# Tuning a minibinder against acylphosphatase

The most distinctive residue at this site is an arginine at the start of a target helix, just after a glycine-rich loop. The target is an acylphosphatase from an unclassified Chloroflexota organism, and the design is a 91-residue minibinder. Every structure and binding outcome here is a computer prediction, not a measurement.

Target sequence: MRKDSSQTTKDFVRVHIFVEGRVQGVGFRYFTLQKANLLGITGWVRNTYRGEVEILAEDTRPKLETLIGNLRQGPGGSFVSNLRIEWLDATEEFDRFSVISSN

Starting binder: NNKIIKEAFVKFGVKDPDKLLKELDEFFKKKNIDPKILEDIIKKYKNSDKETMFKEMAKDFAKKLPEGIPEFMDLLLEESPELQELFQKLQ

Co-folded model of the target and the binder:
């Protein structure tokens, strides 16, 4: 899925997020995929072997802030204790948002 | 005797059907859900094209597993890039 072509590369940023808490085995990756698709955000989500949910996402800052808001709430059955967030330069390497293999 | 389920997994590009079947069996046991539900829904739509099968199975699953859908989807999405594409296309 391509991003809206009216946006320039200078408007795109990247965010790297680790979601901590009771966040695995509760549908968090599915929840994240749904939210990212609705917003048109590209990137990926995965579980980590340390029990986190890890997200790398690219789009405009306002859309990524909206995604972060959704992640703080999480799906029913989850409990989000913390988000570790790093903002980075976008690479525009993604054409969709995907669930990828656990790491 | 899980032939019908595994054939559906292959149809949807599941990378490791045996692994996914084991994970789903554990999921159904954990949730106290009759695993025959998956087989019955697959049988109902197995002769449909992929998009129709995906849409109609999702509707039927939502009726049978309202609380378990997000966790169920987590298992499927990790094993099948094709299901992720269908989900994105049909959303």

## Helix 5 and the arginine site

Binder helix 5 lies against the target's G25 to Y30 stretch, which includes that arginine, R29. Binder helix 6 sits by the target's L33, Q34 and N37 and the strand carrying V99. Each candidate makes one change to the best design so far, initially the starting binder.

Against the starting design, D74->N likely loses on binding by a wide margin. The binder's D74, on helix 5, hydrogen bonds to the backbone of target G27, F28, R29 and Y30, rests against G27 and R29, and forms a salt bridge with R29. Backbone NH groups at the start of a helix make a natural home for an anion. Asparagine has a similar shape but no charge, which may be why this candidate has no reliable placement on the target.

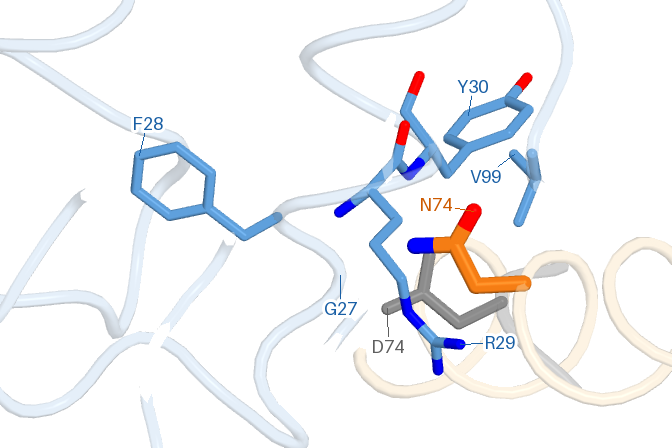
D74->N near target G27, F28, R29 and Y30, with the old side chain gray, the new one orange and target residues blue. In every panel, a dashed line is a polar contact in that particular model; the text counts only contacts that most of the models share.

In simulations of the complex, the D74->Q candidate binds far less favorably than the best design so far. No trustworthy bound arrangement emerges. Glutamine is neutral and longer, so it presumably replaces neither the aspartate's fit against the target backbone nor its pairing with target R29.

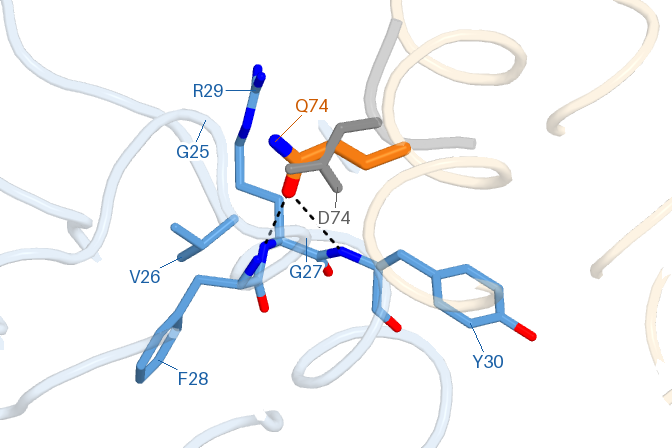
D74->Q beside the target stretch from G25 to Y30.

## The scaffold and the target's C-terminal edge

For D25->E, the binding outlook is likely neutral. This binder position is on helix 2, and neither acid keeps a lasting contact with the target, so an extra methylene has little to act on. D25 stays.

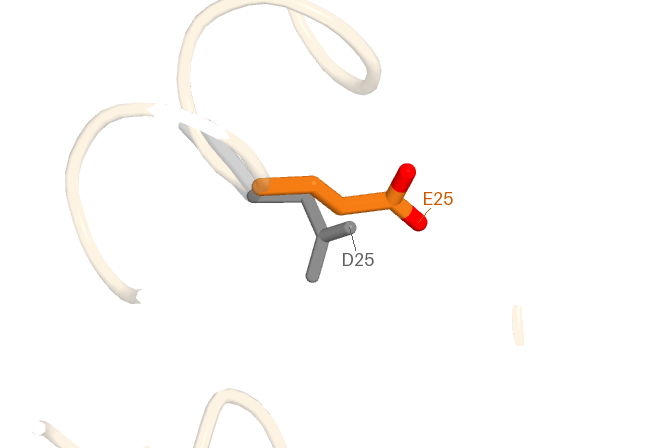
D25->E, with no target residue near enough to show.

With Q84->N in place, the binder is predicted to underperform the best design so far. Q84, on binder helix 6, lies against target V99 and hydrogen bonds to its backbone, whereas the asparagine candidate cannot be placed with confidence. The amide is the same but sits on a shorter arm, suggesting that reach matters here.

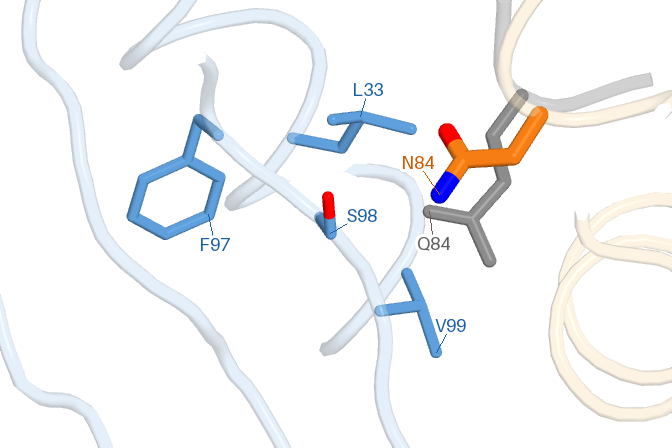
Q84->N near target L33, F97, S98 and V99.

Against the best design so far, K15->R likely ties on binding. Both residues only graze target S101 from a binder loop. Swapping one positive group for another at the rim seems to offer nothing new, and K15 stays.

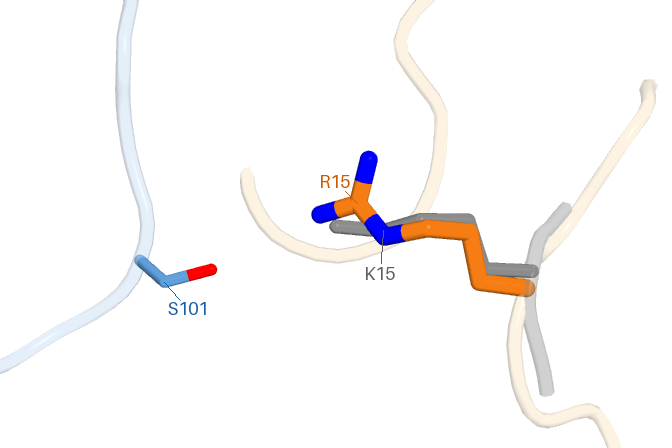
K15->R next to target S101.

The modelled E78->M candidate binds less favorably than the best design so far. From helix 5, the binder's E78 forms a salt bridge with target R29 and hydrogen bonds to both the backbone and side chain of target S102. Methionine cannot reproduce those polar links, a plausible reason why its binding geometry is uncertain.

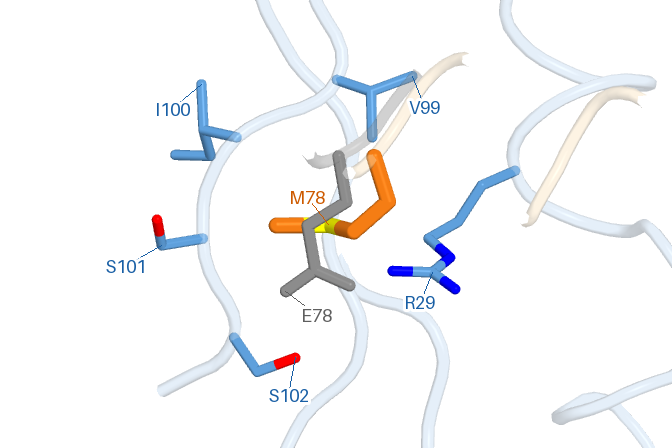
E78->M among target R29, V99, I100, S101 and S102.

## Helix 6 opposite the target's N37

For Q88->A, the predicted binding outlook is strongly positive. Q88, on binder helix 6, presses against target N37, while alanine only brushes it. The binder's Q91 gains a hydrogen bond to the backbone of target Q34 and a contact with target L38, although binder L77 loses its contact with target V99. My reading is that a smaller side chain lets the binder's end settle against the target helix. A88 is carried forward.

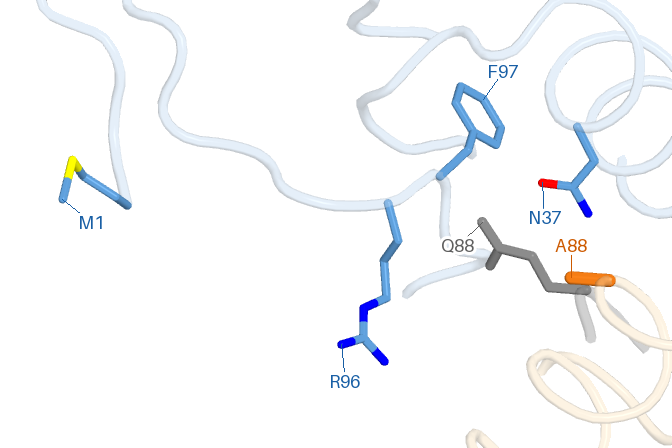
Q88->A near target N37, R96 and F97.

With A88->N in place, the binder is expected to fall far short of the best design so far. Asparagine turns a glancing contact with target N37 into a hydrogen bond, binder L77 regains target V99, and binder Q91 leans on N37. However, Q91 gives up its links to target Q34 and L38. That reversal supports the idea that free space at 88 is worth more than a local hydrogen bond.

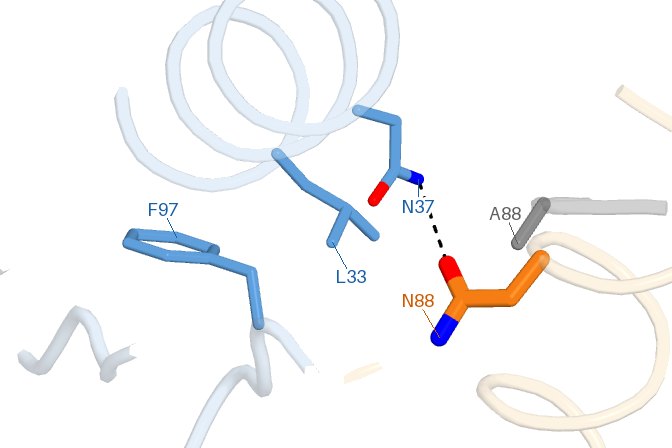
A88->N near target L33, N37 and F97.

## Along the glycine-rich loop

Against the best design so far, E71->K likely loses heavily on binding. E71, on binder helix 5, rests against target G25, and with lysine there is no dependable pose. A positive charge may be unwelcome beside a loop suited to holding anions.

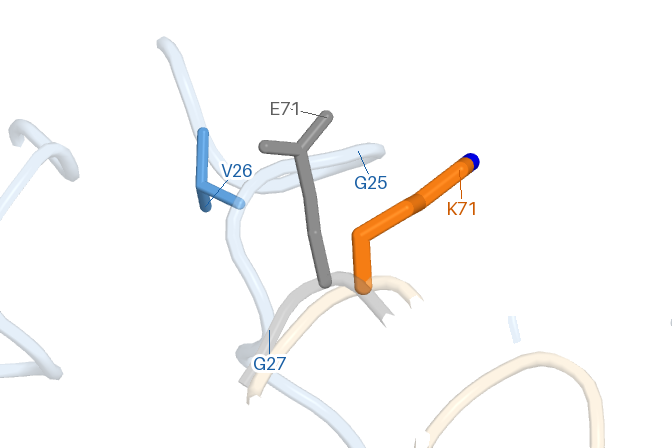
E71->K beside target G25, V26 and G27.

Simulated again, now alongside A88, D74->N binds far less favorably than the best design so far. The aspartate's backbone hydrogen bonds and salt bridge to target R29 once more give way to an uncertain placement. The gain on helix 6 apparently cannot cover for losing this carboxylate.

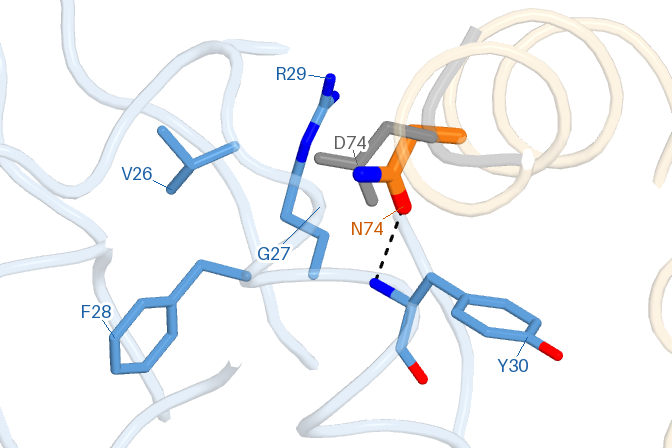
D74->N beside target V26, G27, F28, R29 and Y30.

The binding outlook for E71->D is likely negative. Aspartate keeps the charge and trades the contact with target G25 for one with V26, plus a hydrogen bond to the G27 backbone. Those contacts do not explain the loss. Together with the lysine result, it suggests that glutamate's length and charge both count.

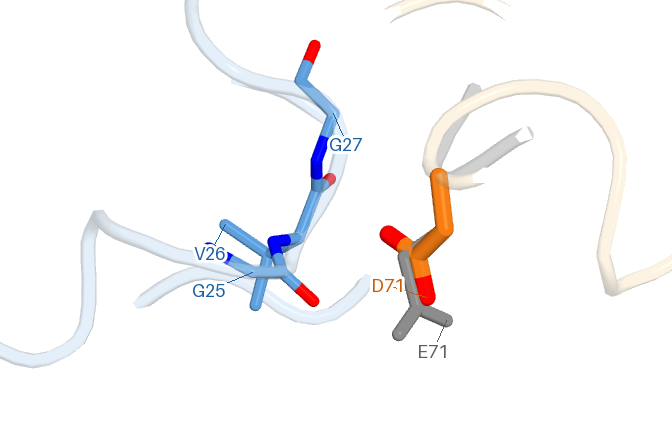
E71->D beside target G25, V26 and G27.

## Helix 6 and the scaffold

With E85->K in place, the binder is predicted to outperform the best design so far. E85, on binder helix 6, forms a salt bridge with target R96, and lysine instead puts a like charge close to it, which would ordinarily be a penalty. Binder Q91 does gain packing against target N37, but the contacts give no clear explanation. K85 is carried forward with A88.

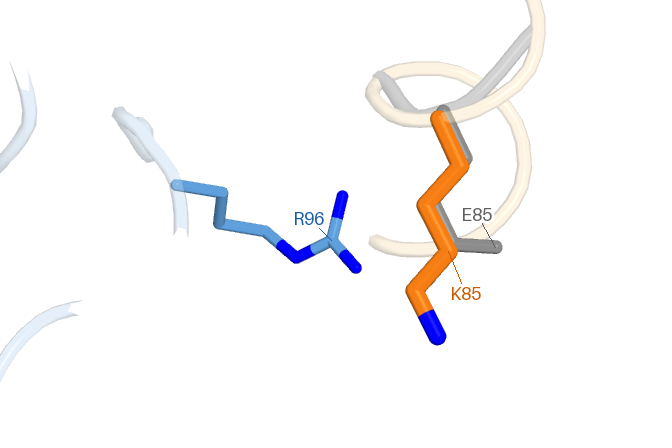
E85->K next to target R96.

Against the best design so far, A8->L likely loses on binding. Neither residue at this position on binder helix 1 has a persistent target contact, so the interface offers no explanation. The larger leucine might disturb the binder's own packing.

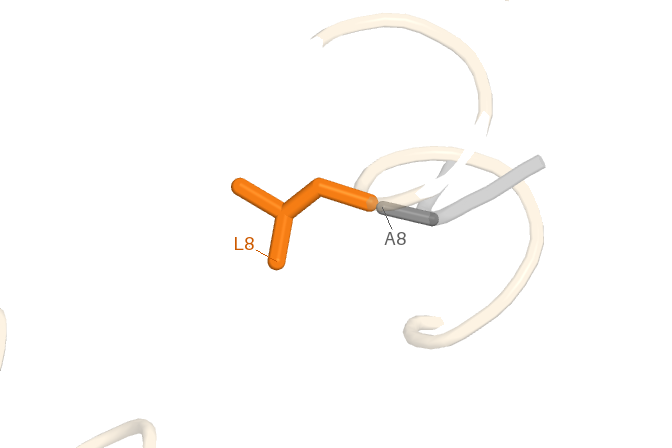
A8->L, with no target residue within drawing range.

In simulation, the F87->K candidate binds far less favorably than the best design so far. The binder's F87, on helix 6, nestles against target Y30, L33 and Q34. The lysine candidate finds no convincing pose, probably because a flexible, charged chain is a poor substitute for a ring on this largely nonpolar patch.

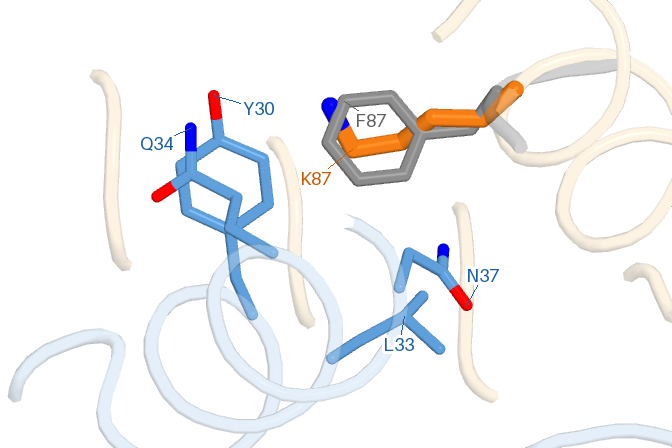
F87->K, laid onto the earlier design's pose, with target Y30, L33, Q34 and N37.

## Helix 5 across the target's R29 and Y30

For D74->T, the predicted binding outlook is strongly negative. Where aspartate engages the target backbone from G27 to Y30 and pairs with R29, threonine leaves the complex poorly defined. It is branched and neutral, and the missing charge it shares with asparagine and glutamine is the simplest explanation for all three.

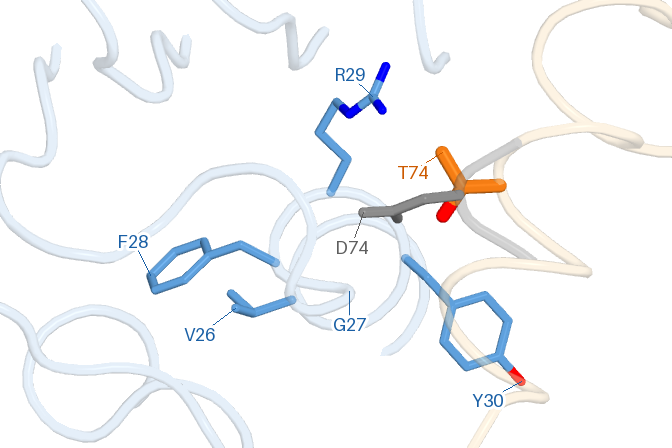
D74->T beside the target stretch from V26 to Y30.

With P70->G in place, the binder is expected to outperform the best design so far. Proline on binder helix 5 sits against target Y30, while glycine only skims target G27 and Y30. Less contact is no obvious benefit in itself, but removing the rigid ring may let the helix seat more comfortably. G70 joins K85 and A88.

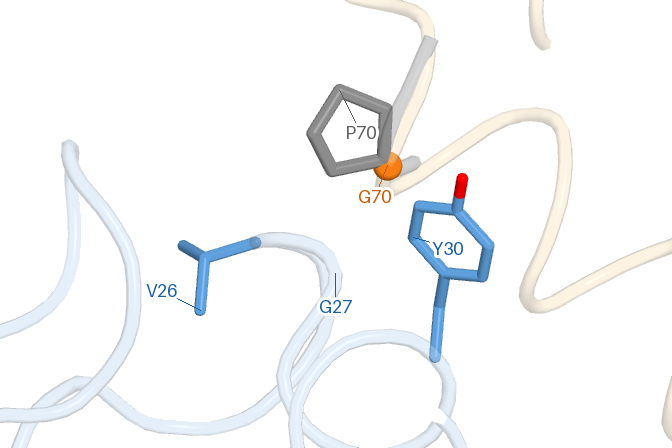
P70->G near target V26, G27 and Y30.

Against the best design so far, E78->D likely loses a great deal on binding. Aspartate keeps the salt bridge with target R29 but drops the hydrogen bonds to target S102, and the binder shifts. Binder D74 gains a hydrogen bond from its own backbone to R29 but loses the one to the target's Y30 backbone, and binder L77 comes off target Y30 and L33. Holding the salt bridge on a shorter arm may pull the helix out of place, which could be why aspartate fares worse here than methionine does.

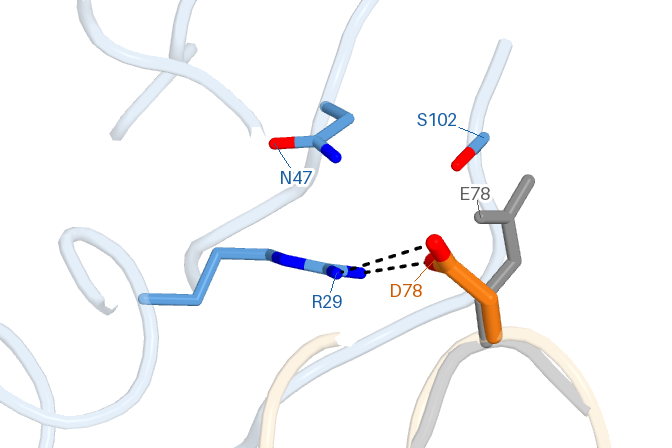
E78->D, with the old binder laid onto the new pose, near target R29, N47 and S102.

## The binder's C-terminus on the target helix

The modelled F87->Y candidate binds far less favorably than the best design so far. Tyrosine keeps the ring's contacts with target Y30 and L33 but loses Q34. Binder Q91 loses its hydrogen bonds to the target's Q34 backbone and N37, and binder E78 loses its bond to the target's S102 backbone, while binder E71 picks up target V26. The patch seems to tolerate a polar tip poorly, whether lysine's amine or tyrosine's hydroxyl.

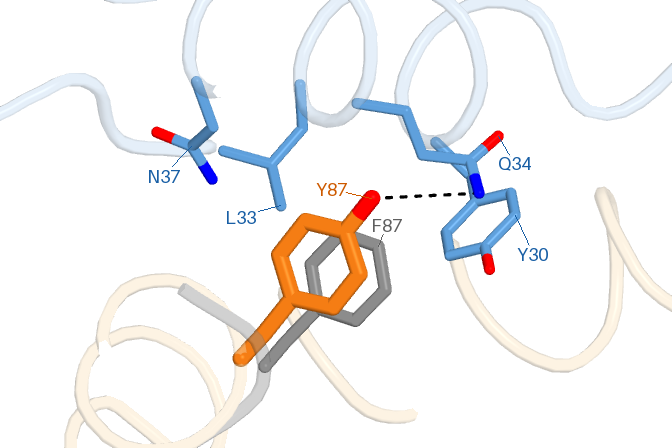
F87->Y with target Y30, L33, Q34 and N37.

For Q91->R, the computed binding outlook is strongly negative. The binder's terminal glutamine lies against target Q34 and N37, hydrogen bonding to the Q34 backbone and to N37. Arginine keeps no stable contact. It is longer and its side chain only donates hydrogen bonds, so it probably cannot stand in for the amide.

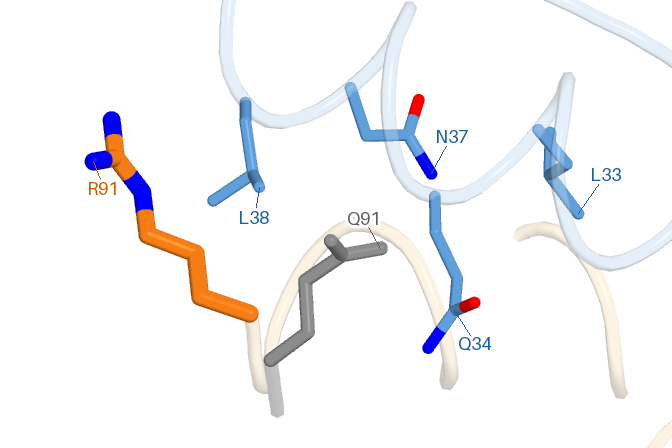
Q91->R near target L33, Q34, N37 and L38.

## The interface as a whole

The best design overall carries P70->G, E85->K and Q88->A. It is predicted to bind far better than the start, with a confidently modelled interface.

Final binder: NNKIIKEAFVKFGVKDPDKLLKELDEFFKKKNIDPKILEDIIKKYKNSDKETMFKEMAKDFAKKLPEGIGEFMDLLLEESPELQKLFAKLQ

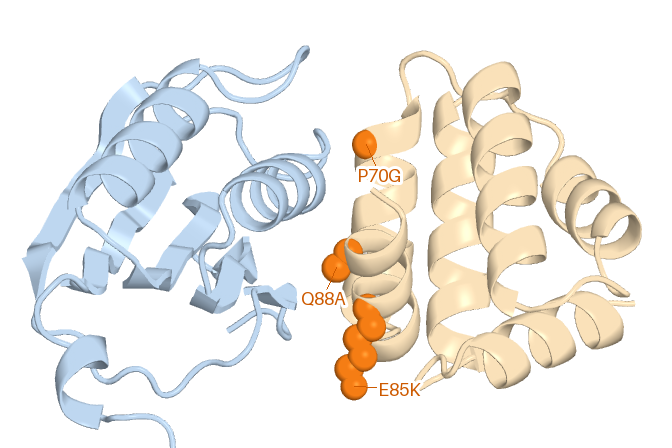
The whole final complex, with the target pale blue, the binder pale orange and side chains that differ from the start as orange spheres.

On binder helix 5, the predictions favor acids of the right length. Aspartate at 74 meets the target's G27 to Y30 backbone and R29, glutamate at 78 spans target R29 and S102, and glutamate at 71 lies against target G25. Nonpolar side chains cover the target's Y30 and L33 patch: phenylalanine at 87, supported by binder M73 and L77, which no candidate changes. Glutamines at 84 and 91 supply hydrogen bonds to target V99 and to target Q34 and N37, respectively.

The predictions also favor small residues at binder positions 70 and 88, and lysine over glutamate at 85 for reasons that remain unclear. They argue against neutral residues at 74, lysine at 71, methionine at 78, shorter side chains at 71, 78 or 84, a polar tip at 87, arginine at 91 and leucine at scaffold position 8. They also warn against adding a hydrogen bond at 88 at the expense of the contacts around it.